# Mutations in an antibody Fv against an ATP-dependent zinc protease domain-containing protein

The target is an ATP-dependent zinc protease domain-containing protein: MFKKKTAGLVEPITLINGKNQITVLGKFDTGAQRTSIDKTLFEKLKLKSIGEVEVKNIHGTSKRPLAELVLIIKGKRLAARVNVADRSLRKFKVLIGRSTIFNNFIVDITKSHNSPLVGDLNESLRNWGKR

The starting Fv, numbered sequentially along each chain, is: VH: QVQLVQSGAEVKKPGASVKVSCKAFGYTFTDFSIHWVRQAPGQGLEWVGWIFPNVGYANYAQKFQGRVTMTRDTSISTAYMELSRLRSDDTAVYYCARPSLGVPGFAIWGQGTMVTVSS VL: DIQMTQSPSSVSASVGDRVTIACRASESVDIDLNWYQQRPGKAPQLLIYAASSRPSGVPSRFSGSGSGTDFTLTINSLQPEDFATYYCQQQFVALYTFGGGTKLEIK

A model of the two together, with the target as the first chain:
């Protein structure tokens, strides 16, 4: 079987489309079905919508654009289909869901403390409430 | 208008390689992934892999890893699939396909390329 | 890989009949399930994407439903041009696997 990599709750995520490349911190969320990126990343990467997905919440169902791109996470290159959401009020502009975690990663909630962009796991978790 | 046009049928001996082309018309080639799907005579559809022309990065089904290479030439809007060390069970029609704007499934298909592997 | 199992492998029906074809995934694929129609000697054509959405130009007699692991394609009031093979496909996780197909034959 393929060797899965271990990832913490927060990791650097490199997003690639053509010549456009951006690296940001992303949050791993085993409770989310799909990987999502903020609309500003969609625009900066010059991604194209290939359709829509439905996202359910307590207020009903909304539709989000779907895009294809390449991700690099922990040195692993991944072709990904992601939904596009307005994450302007969220700390993390990228959310890594089950669609990317499946067969690629084991998520270790204790390892986010060692991220170069996060000095304290508890502080990072407290700030997630702003999403 | 939007079309994928593939190269003609090929007859190969076991152990040889084949390279199938897929030329895109009517859209910006680098905007969409190209997928390759094959179908042996009387059998179902089998996904071989995909390439992102804008990046030149490809992913392959495990079954084909090590035998398949997907490439593209953006100057002529053409994707390629090369399959090496051919066996008789590689005899199939090979299709290229892509998603459409707003439609994530494979909405656009090439006409298919028959590859026959026999001694 | 996520395995896709279709049933039945073939079905005989008459023009005007209602036909239902099932597709089951080995793992949840959410709603990322497509259906294709393939007429003899032709390339496949997309019928349904995202479990239940019809592309422009697909007749309303075709409908899809389901989420997670269990999906169905329904053809209401079967027409002569509907005798073909039907495939489901998941697009939740690469590698984008197809079901084994269901051949719809005229009775």
């Amino acid at each position: 079987m393929f060797k899965k990599k271990t990832a913490g709750l927060v990791e650097p995520i490199t997003l690639i489309n053509g010549k456009n490349q951006i690296t940001v911190l992303g949050k791993f969320d085993t409770g989310a079905q799909r990987t999502s990126i903020d609309k500003t990343l969609f625009e900066k990467l010059k991604l194209k919508s290939i359709g829509e997905v439905e996202v359910k919440n307590i207020h009903g169902t909304s539709k989000r654009p779907l895009a294809e791109l390449v991700l690099i996470i922990k040195g692993k290159r991944l072709a990904a289909r992601v939904n596009v959401a307005d994450r302007s009020l969220r700390k993390f502009k990228v959310l890594i869901g089950r669609s990317t975690i499946f067969n690629n990663f084991i998520v270790d909630i204790t390892k986010s403390h060692n991220s170069p962009l996060v000095g304290d796991l508890n502080e990072s978790l407290r700030n997630w409430g702003k999403r | 208008q939007v079309q994928l046009v593939q190269s003609g049928a090929e007859v190969k001996k076991p152990g040889a390689s084949v390279k199938v082309s897929c030329k895109a018309f009517g859209y910006t080639f680098t905007d969409f992934s190209i997928h390759w799907v094959r179908q042996a005579p009387g059998q179902g559809l089998e996904w071989v892999g995909w390439i992102f022309p804008n990046v030149g990065y490809a992913n392959y089904a495990q079954k084909f890893q090590g035998r398949v290479t997907m490439t593209r030439d953006t100057s002529i809007s053409t994707a390629y699939m090369e399959l090496s060390r051919l066996r008789s069970d590689d005899t199939a029609v090979y299709y290229c396909a892509r998603p459409s704007l707003g439609v994530p499934g494979f909405a656009i298909w090439g006409q298919g390329t028959m590859v026959t592997v026999s001694s | 890989d996520i395995q896709m199992t279709q049933s039945p492998s073939s079905v005989s029906a008459s023009v005007g009949d209602r036909v239902t074809i099932a597709c089951r995934a080995s793992e949840s694929v959410d709603i990322d399930l497509n259906w294709y129609q393939q007429r003899p000697g032709k390339a496949p054509q997309l019928l349904i994407y995202a479990a239940s959405s019809r592309p422009s130009g697909v007749p309303s007699r075709f409908s899809g439903s389901g989420s997670g692991t269990d999906f169905t394609l329904t053809i209401n009031s079967l027409q002569p041009e509907d005798f073909a093979t039907y495939y489901c496909q998941q697009q939740f996780v690469a590698l984008y696997t197809f079901g084994g197909g269901t051949k719809l034959e005229i009775k």

No binder here has been made or assayed; all structures and binding effects are predicted.

## S to Y at heavy position 33

This mutation yields a binder predicted to grip the target far less firmly than the starting design, which remains the reference. In CDR-H1, heavy S33 hydrogen-bonds to target E68. The tyrosine variant cannot be placed reliably, so crowding by its ring is only a plausible explanation.

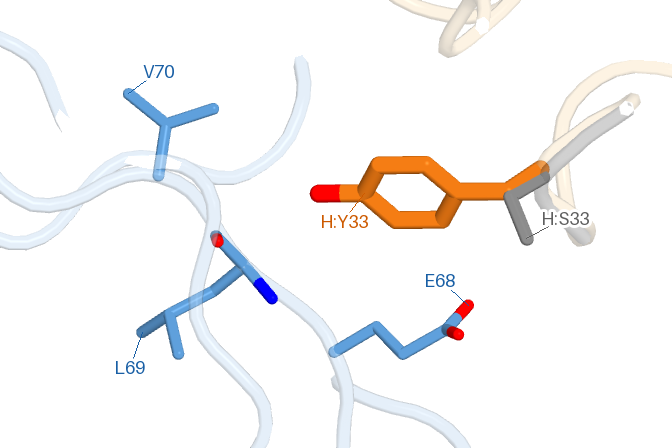
Heavy S33 (gray) to Y (orange), laid onto the reference pose, with target E68, L69 and V70 (blue). Only one of the repeated predictions is pictured each time, with dashes for its possible hydrogen bonds; some don't hold up in repeat predictions, and the text doesn't count them.

## V to E at heavy position 55

With E replacing heavy V55, predicted binding improves. The valine in CDR-H2 rests against target I16 and N17, whereas glutamate contacts target G18 and V70 and hydrogen-bonds to the G18 backbone. That polar anchor, unavailable to valine, may explain the gain. The variant becomes the reference.

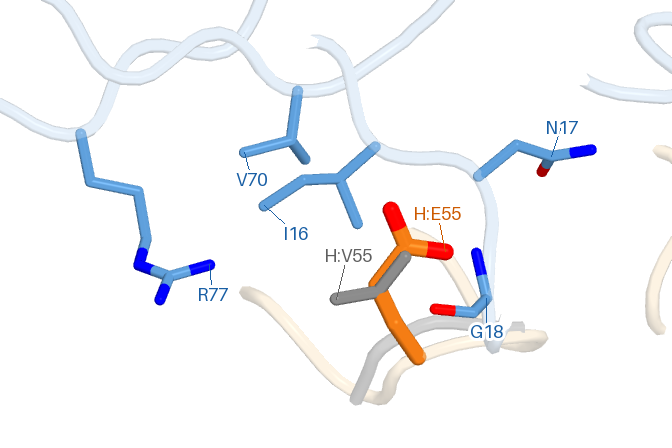
Heavy V55 to E, with target I16, N17, G18, V70 and R77.

## A to R at light position 94

Introducing R for light A94 sharply decreases predicted affinity, and alanine stays. This CDR-L3 alanine has no steady target contact, and the variant's binding mode is uncertain. The contacts therefore offer no explanation, though a long, positive side chain may simply not fit.

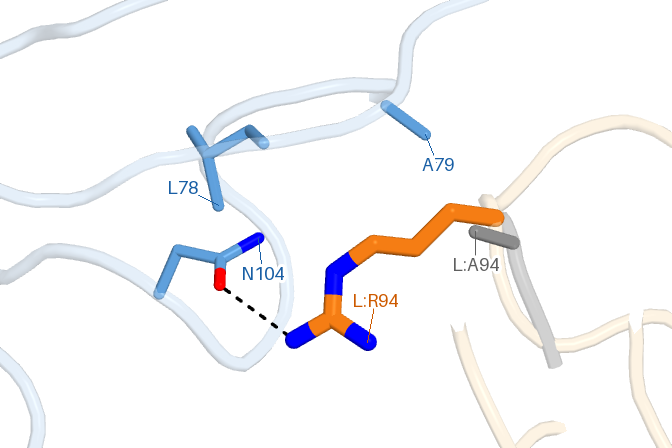
Light A94 to R, with target L78, A79 and N104.

## W to I at heavy position 50 and N to I at heavy position 59

These two isoleucines together leave predicted binding about the same. In CDR-H2, heavy W50 lies against target E68 and A79, which heavy I50 only grazes. Heavy position 59, previously without a steady partner, now meets target L78 and A79. Lost and gained packing may cancel, and neither mutation is kept.

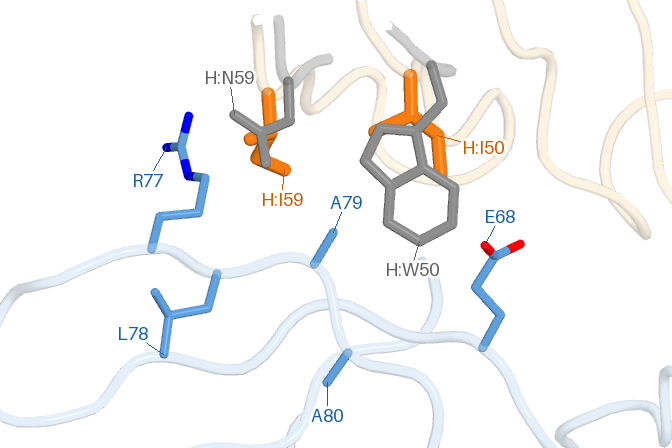
Heavy W50 to I and N59 to I, with target E68 and R77 to A80.

## G to E at heavy position 102 and I to N at light position 31

This pair yields a binder expected to hold the target more firmly than the reference. Heavy position 102 only skims the target before and after. In CDR-L1, light N31 turns isoleucine's marginal contact with target R34 into a hydrogen bond. In CDR-H3, a backbone bond forms between heavy L101 and target G51, while one between heavy V103 and target I50 disappears. Neither mutation can be credited alone, and both are carried forward.

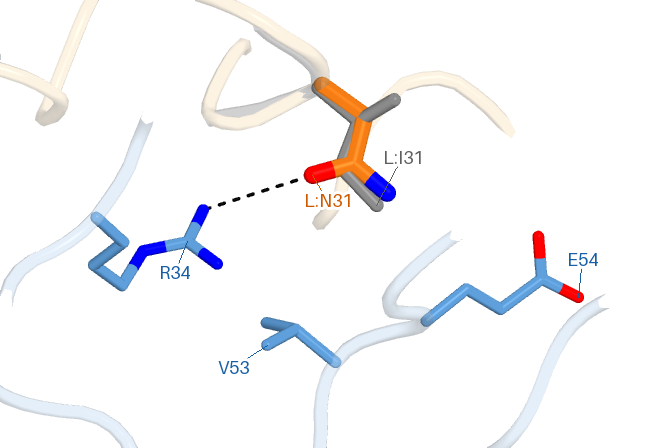
Light I31 to N, with target R34, V53 and E54.

## Q to I at light position 91

With I replacing light Q91, predicted binding deteriorates. Both CDR-L3 residues lie against target R81 and hydrogen-bond to it through their backbone, so the local contacts do not explain the decline. Elsewhere, light S28 loses its backbone bond to target R98, although light D32 gains a salt bridge to target R81. Glutamine is retained.

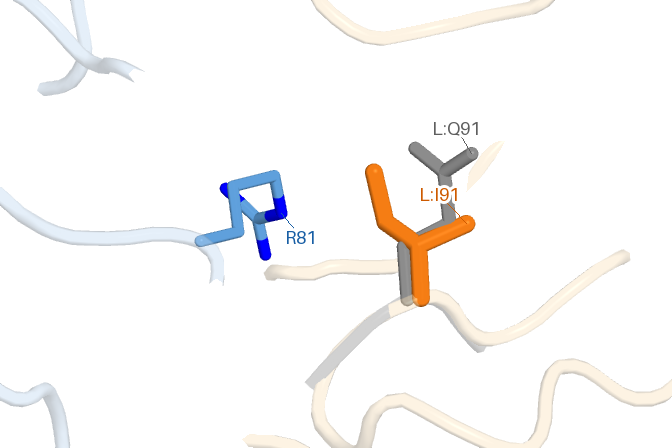
Light Q91 to I, with target R81.

## P to L at heavy position 104

Introducing L for heavy P104 greatly lowers computed affinity. The proline sits against target L66, while the leucine variant has no dependable placement. Proline's rigid ring may hold CDR-H3 in shape, or leucine may be too bulky. The reference stands.

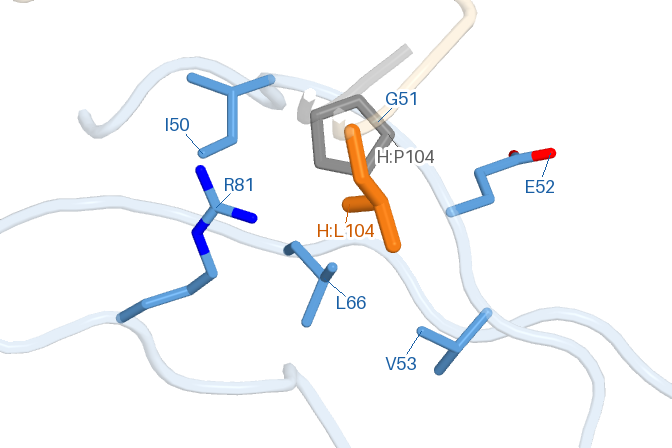
Heavy P104 to L, with target I50 to V53, L66 and R81.

## L to N at heavy position 101

Changing heavy L101 to N merits attention because it improves predicted binding. Both residues make the same backbone-to-backbone hydrogen bond with target G51, so the contacts leave the gain unexplained. Asparagine joins the reference.

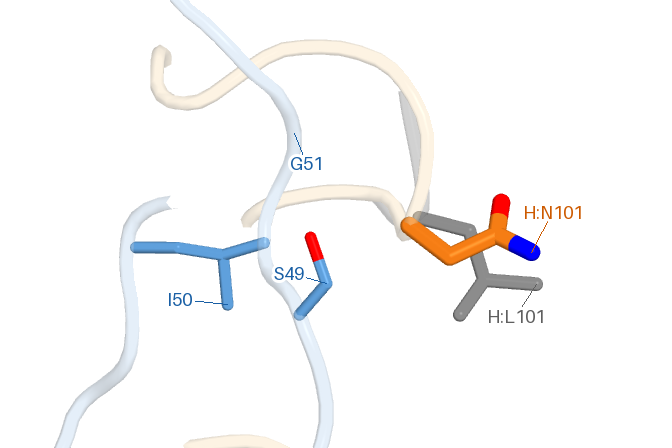
Heavy L101 to N, with target S49, I50 and G51.

## S to D at heavy position 33

This mutation yields a binder modelled to grip far less firmly than the reference, and it is dropped. Heavy S33 bonds to target E68 through both side chain and backbone, whereas the aspartate variant settles into no trustworthy arrangement. Repulsion between the carboxylates is plausible. Together with the tyrosine trial, this suggests a need for a small, neutral residue.

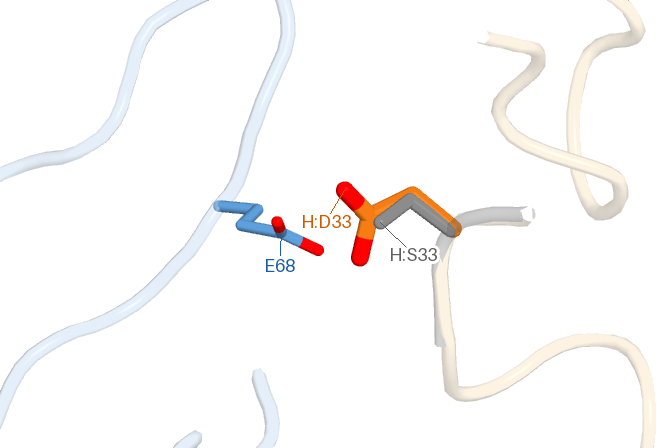
Heavy S33 to D, laid onto the reference pose, with target E68.

## N to D at heavy position 101 and D to N at light position 32

With these two mutations, predicted binding deteriorates severely, and neither is kept. Heavy D101 loses the backbone bond to target G51 and scarcely reaches that strand. At light position 32, the salt bridge to target R34 becomes a hydrogen bond without charge pairing. Either loss could matter, and this trial cannot separate them.

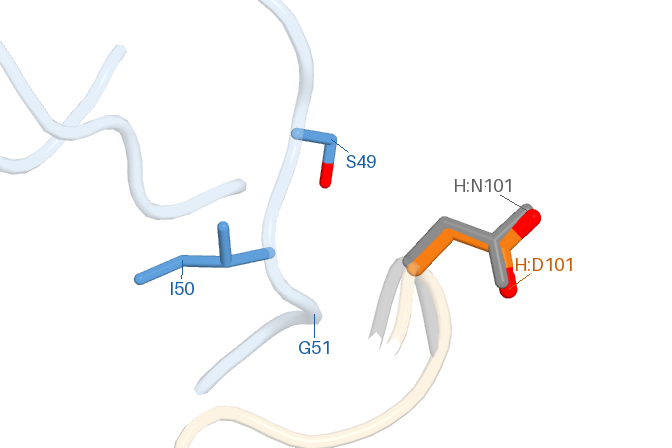
Heavy N101 to D, with target S49, I50 and G51.

## F to E at light position 92

Introducing E for light F92 steeply reduces predicted affinity, so phenylalanine remains. Its ring in CDR-L3 lies across target Q33, R98 and S99. Glutamate hydrogen-bonds to target Q33 but loses R98 despite their opposite charges, and the binder's backbone bonds to target G51 and R98 also vanish. Broad packing seems to matter more here than charge.

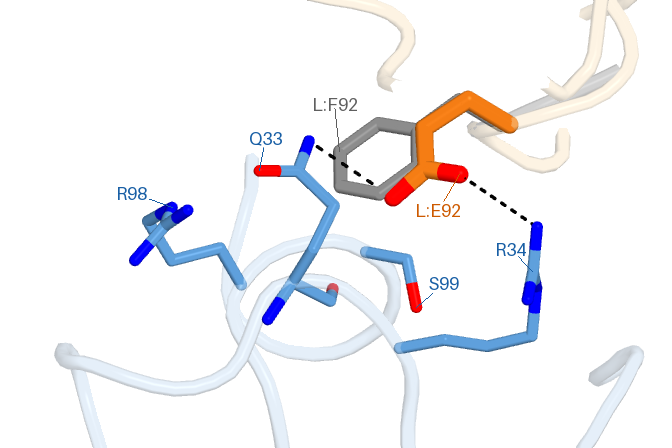
Light F92 to E, with target Q33, R34, R98 and S99.

## W to M at heavy position 50

Changing heavy W50 to M is notable because it strengthens modelled binding. Both residues contact target A79, which light A94 now reaches too. Flexible methionine may let the surfaces settle closer while preserving a contact that the shorter isoleucine largely gives up. The mutation is carried forward.

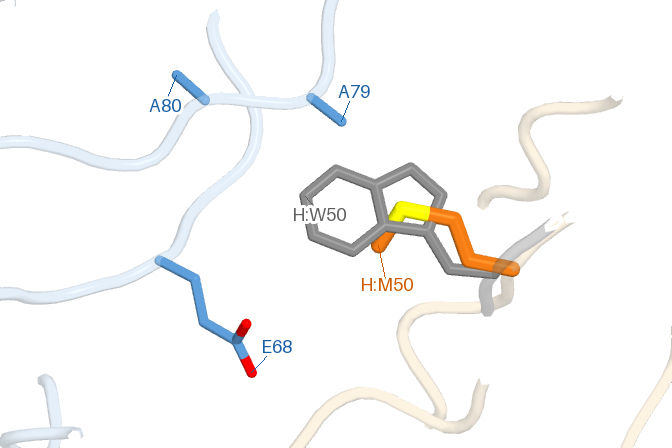
Heavy W50 to M, with target E68, A79 and A80.

## Y to F at heavy position 57

This mutation yields a binder predicted to grip about as firmly as the reference, which keeps tyrosine. Both rings in CDR-H2 cover target V70, R77, L78 and A79, but phenylalanine lacks the hydrogen bond to the R77 backbone. The hydroxyl appears dispensable, though a new bond from light Q91 to target R81 may compensate.

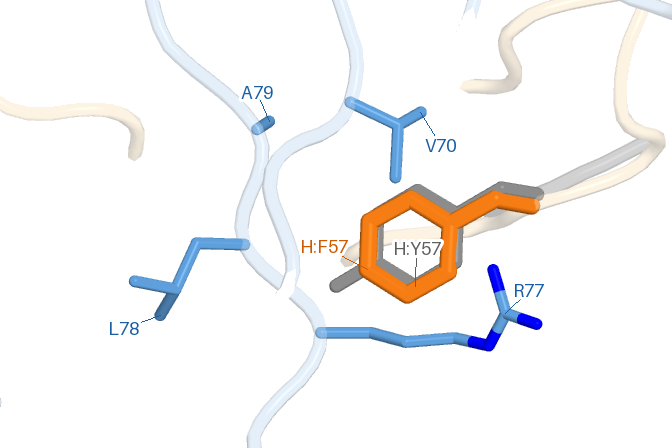
Heavy Y57 to F, with target V70, R77, L78 and A79.

## F to K at light position 92

With K replacing light F92, predicted binding weakens, and the reference is unchanged. Lysine gives up the ring's contacts with target Q33, R98 and S99 and brings a positive charge close to R98. Lost packing and repulsion probably outweigh the new polar contacts made by CDR-L1.

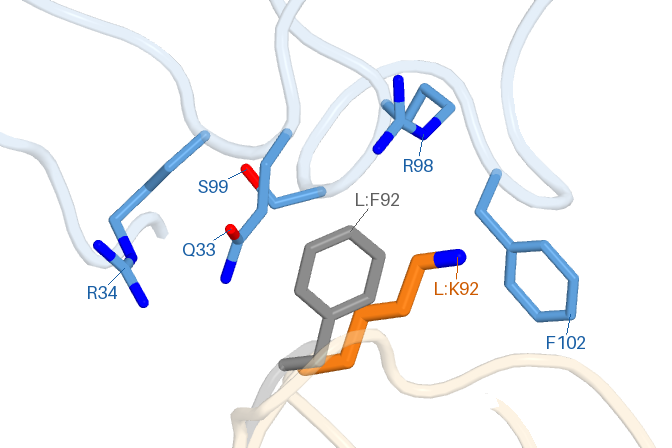
Light F92 to K, with target Q33, R34, R98, S99 and F102.

## N to Y at heavy position 54 and F to Y at light position 92

Introducing both tyrosines decreases expected affinity, and neither is retained. In CDR-H2, heavy Y54 trades asparagine's hydrogen bond to target N17 for contact with target K19. Light Y92 preserves the ring's packing and adds bonds to the backbone of target Q33 and S99. However, the binder's backbone bonds to target E68, G51 and R98 are lost. The decline cannot be assigned to either mutation alone.

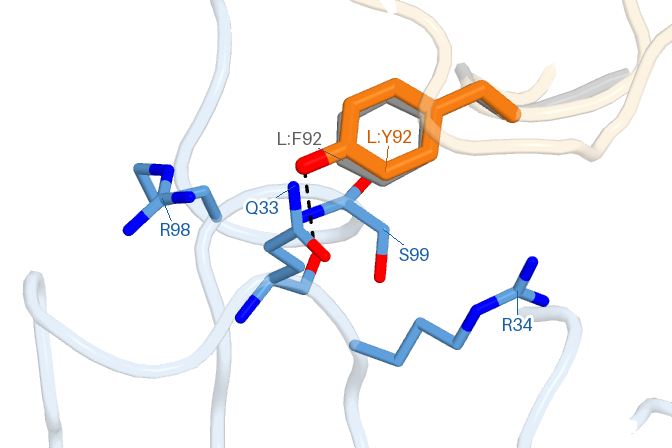
Light F92 to Y, with target Q33, R34, R98 and S99.

## D to Y at light position 30

Changing light D30 to Y hardly moves predicted binding, and aspartate stays. Tyrosine keeps this CDR-L1 position's contact with target Q33 and adds packing and a hydrogen bond with target R98. These gains may be offset by the loss of backbone bonds from light S28 to target R98 and from heavy N101 to target G51.

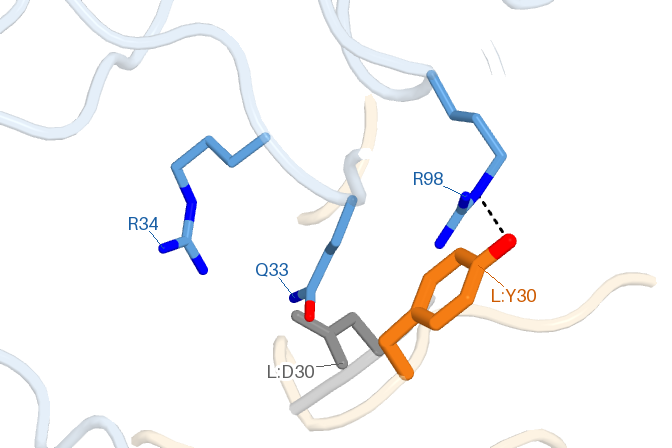
Light D30 to Y, with target Q33, R34 and R98.

## The combined mutations

The best design overall is: VH: QVQLVQSGAEVKKPGASVKVSCKAFGYTFTDFSIHWVRQAPGQGLEWVGMIFPNEGYANYAQKFQGRVTMTRDTSISTAYMELSRLRSDDTAVYYCARPSNEVPGFAIWGQGTMVTVSS VL: DIQMTQSPSSVSASVGDRVTIACRASESVDNDLNWYQQRPGKAPQLLIYAASSRPSGVPSRFSGSGSGTDFTLTINSLQPEDFATYYCQQQFVALYTFGGGTKLEIK

It carries heavy M50, E55, N101 and E102 together with light N31. It is predicted to bind far better than the starting design, and its interface is modelled with confidence.

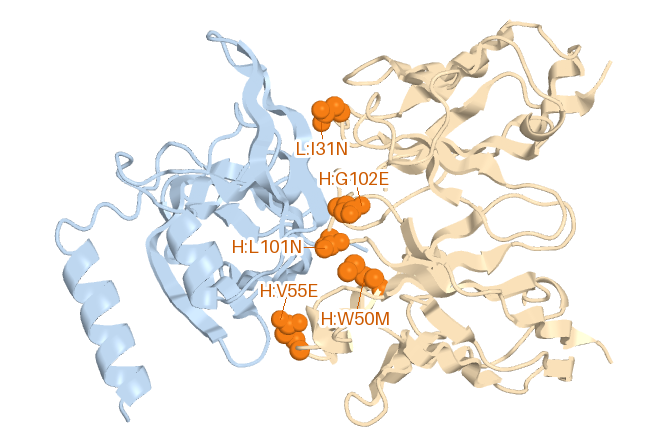
The final complex, with the target pale blue, the binder pale orange and the mutated side chains as orange spheres.

On the heavy chain, the predictions favor aromatic rings at positions 52 and 57 and a flexible hydrophobic residue at 50, over the target surface around V70 and A79. Polar heavy N54 and E55 bond to target N17 and G18, and small, neutral heavy S33 bonds to target E68. CDR-H3 fares best with N101, whose backbone pairs with target G51, and with P104 against target L66.

On the light chain, they favor a hydrogen-bonding residue at position 31 and an acid at 32 facing target R34, although both are tested only alongside other mutations. Light Q91 suits target R81, and light F92 supplies a ring across target Q33, R98 and S99.

The predictions argue against bulk or negative charge at heavy position 33, leucine at heavy 104, isoleucine at light 91, either charge at light 92 and arginine at light 94. They also caution against judging a mutation by its new contacts alone, since these can come with the loss of backbone hydrogen bonds elsewhere.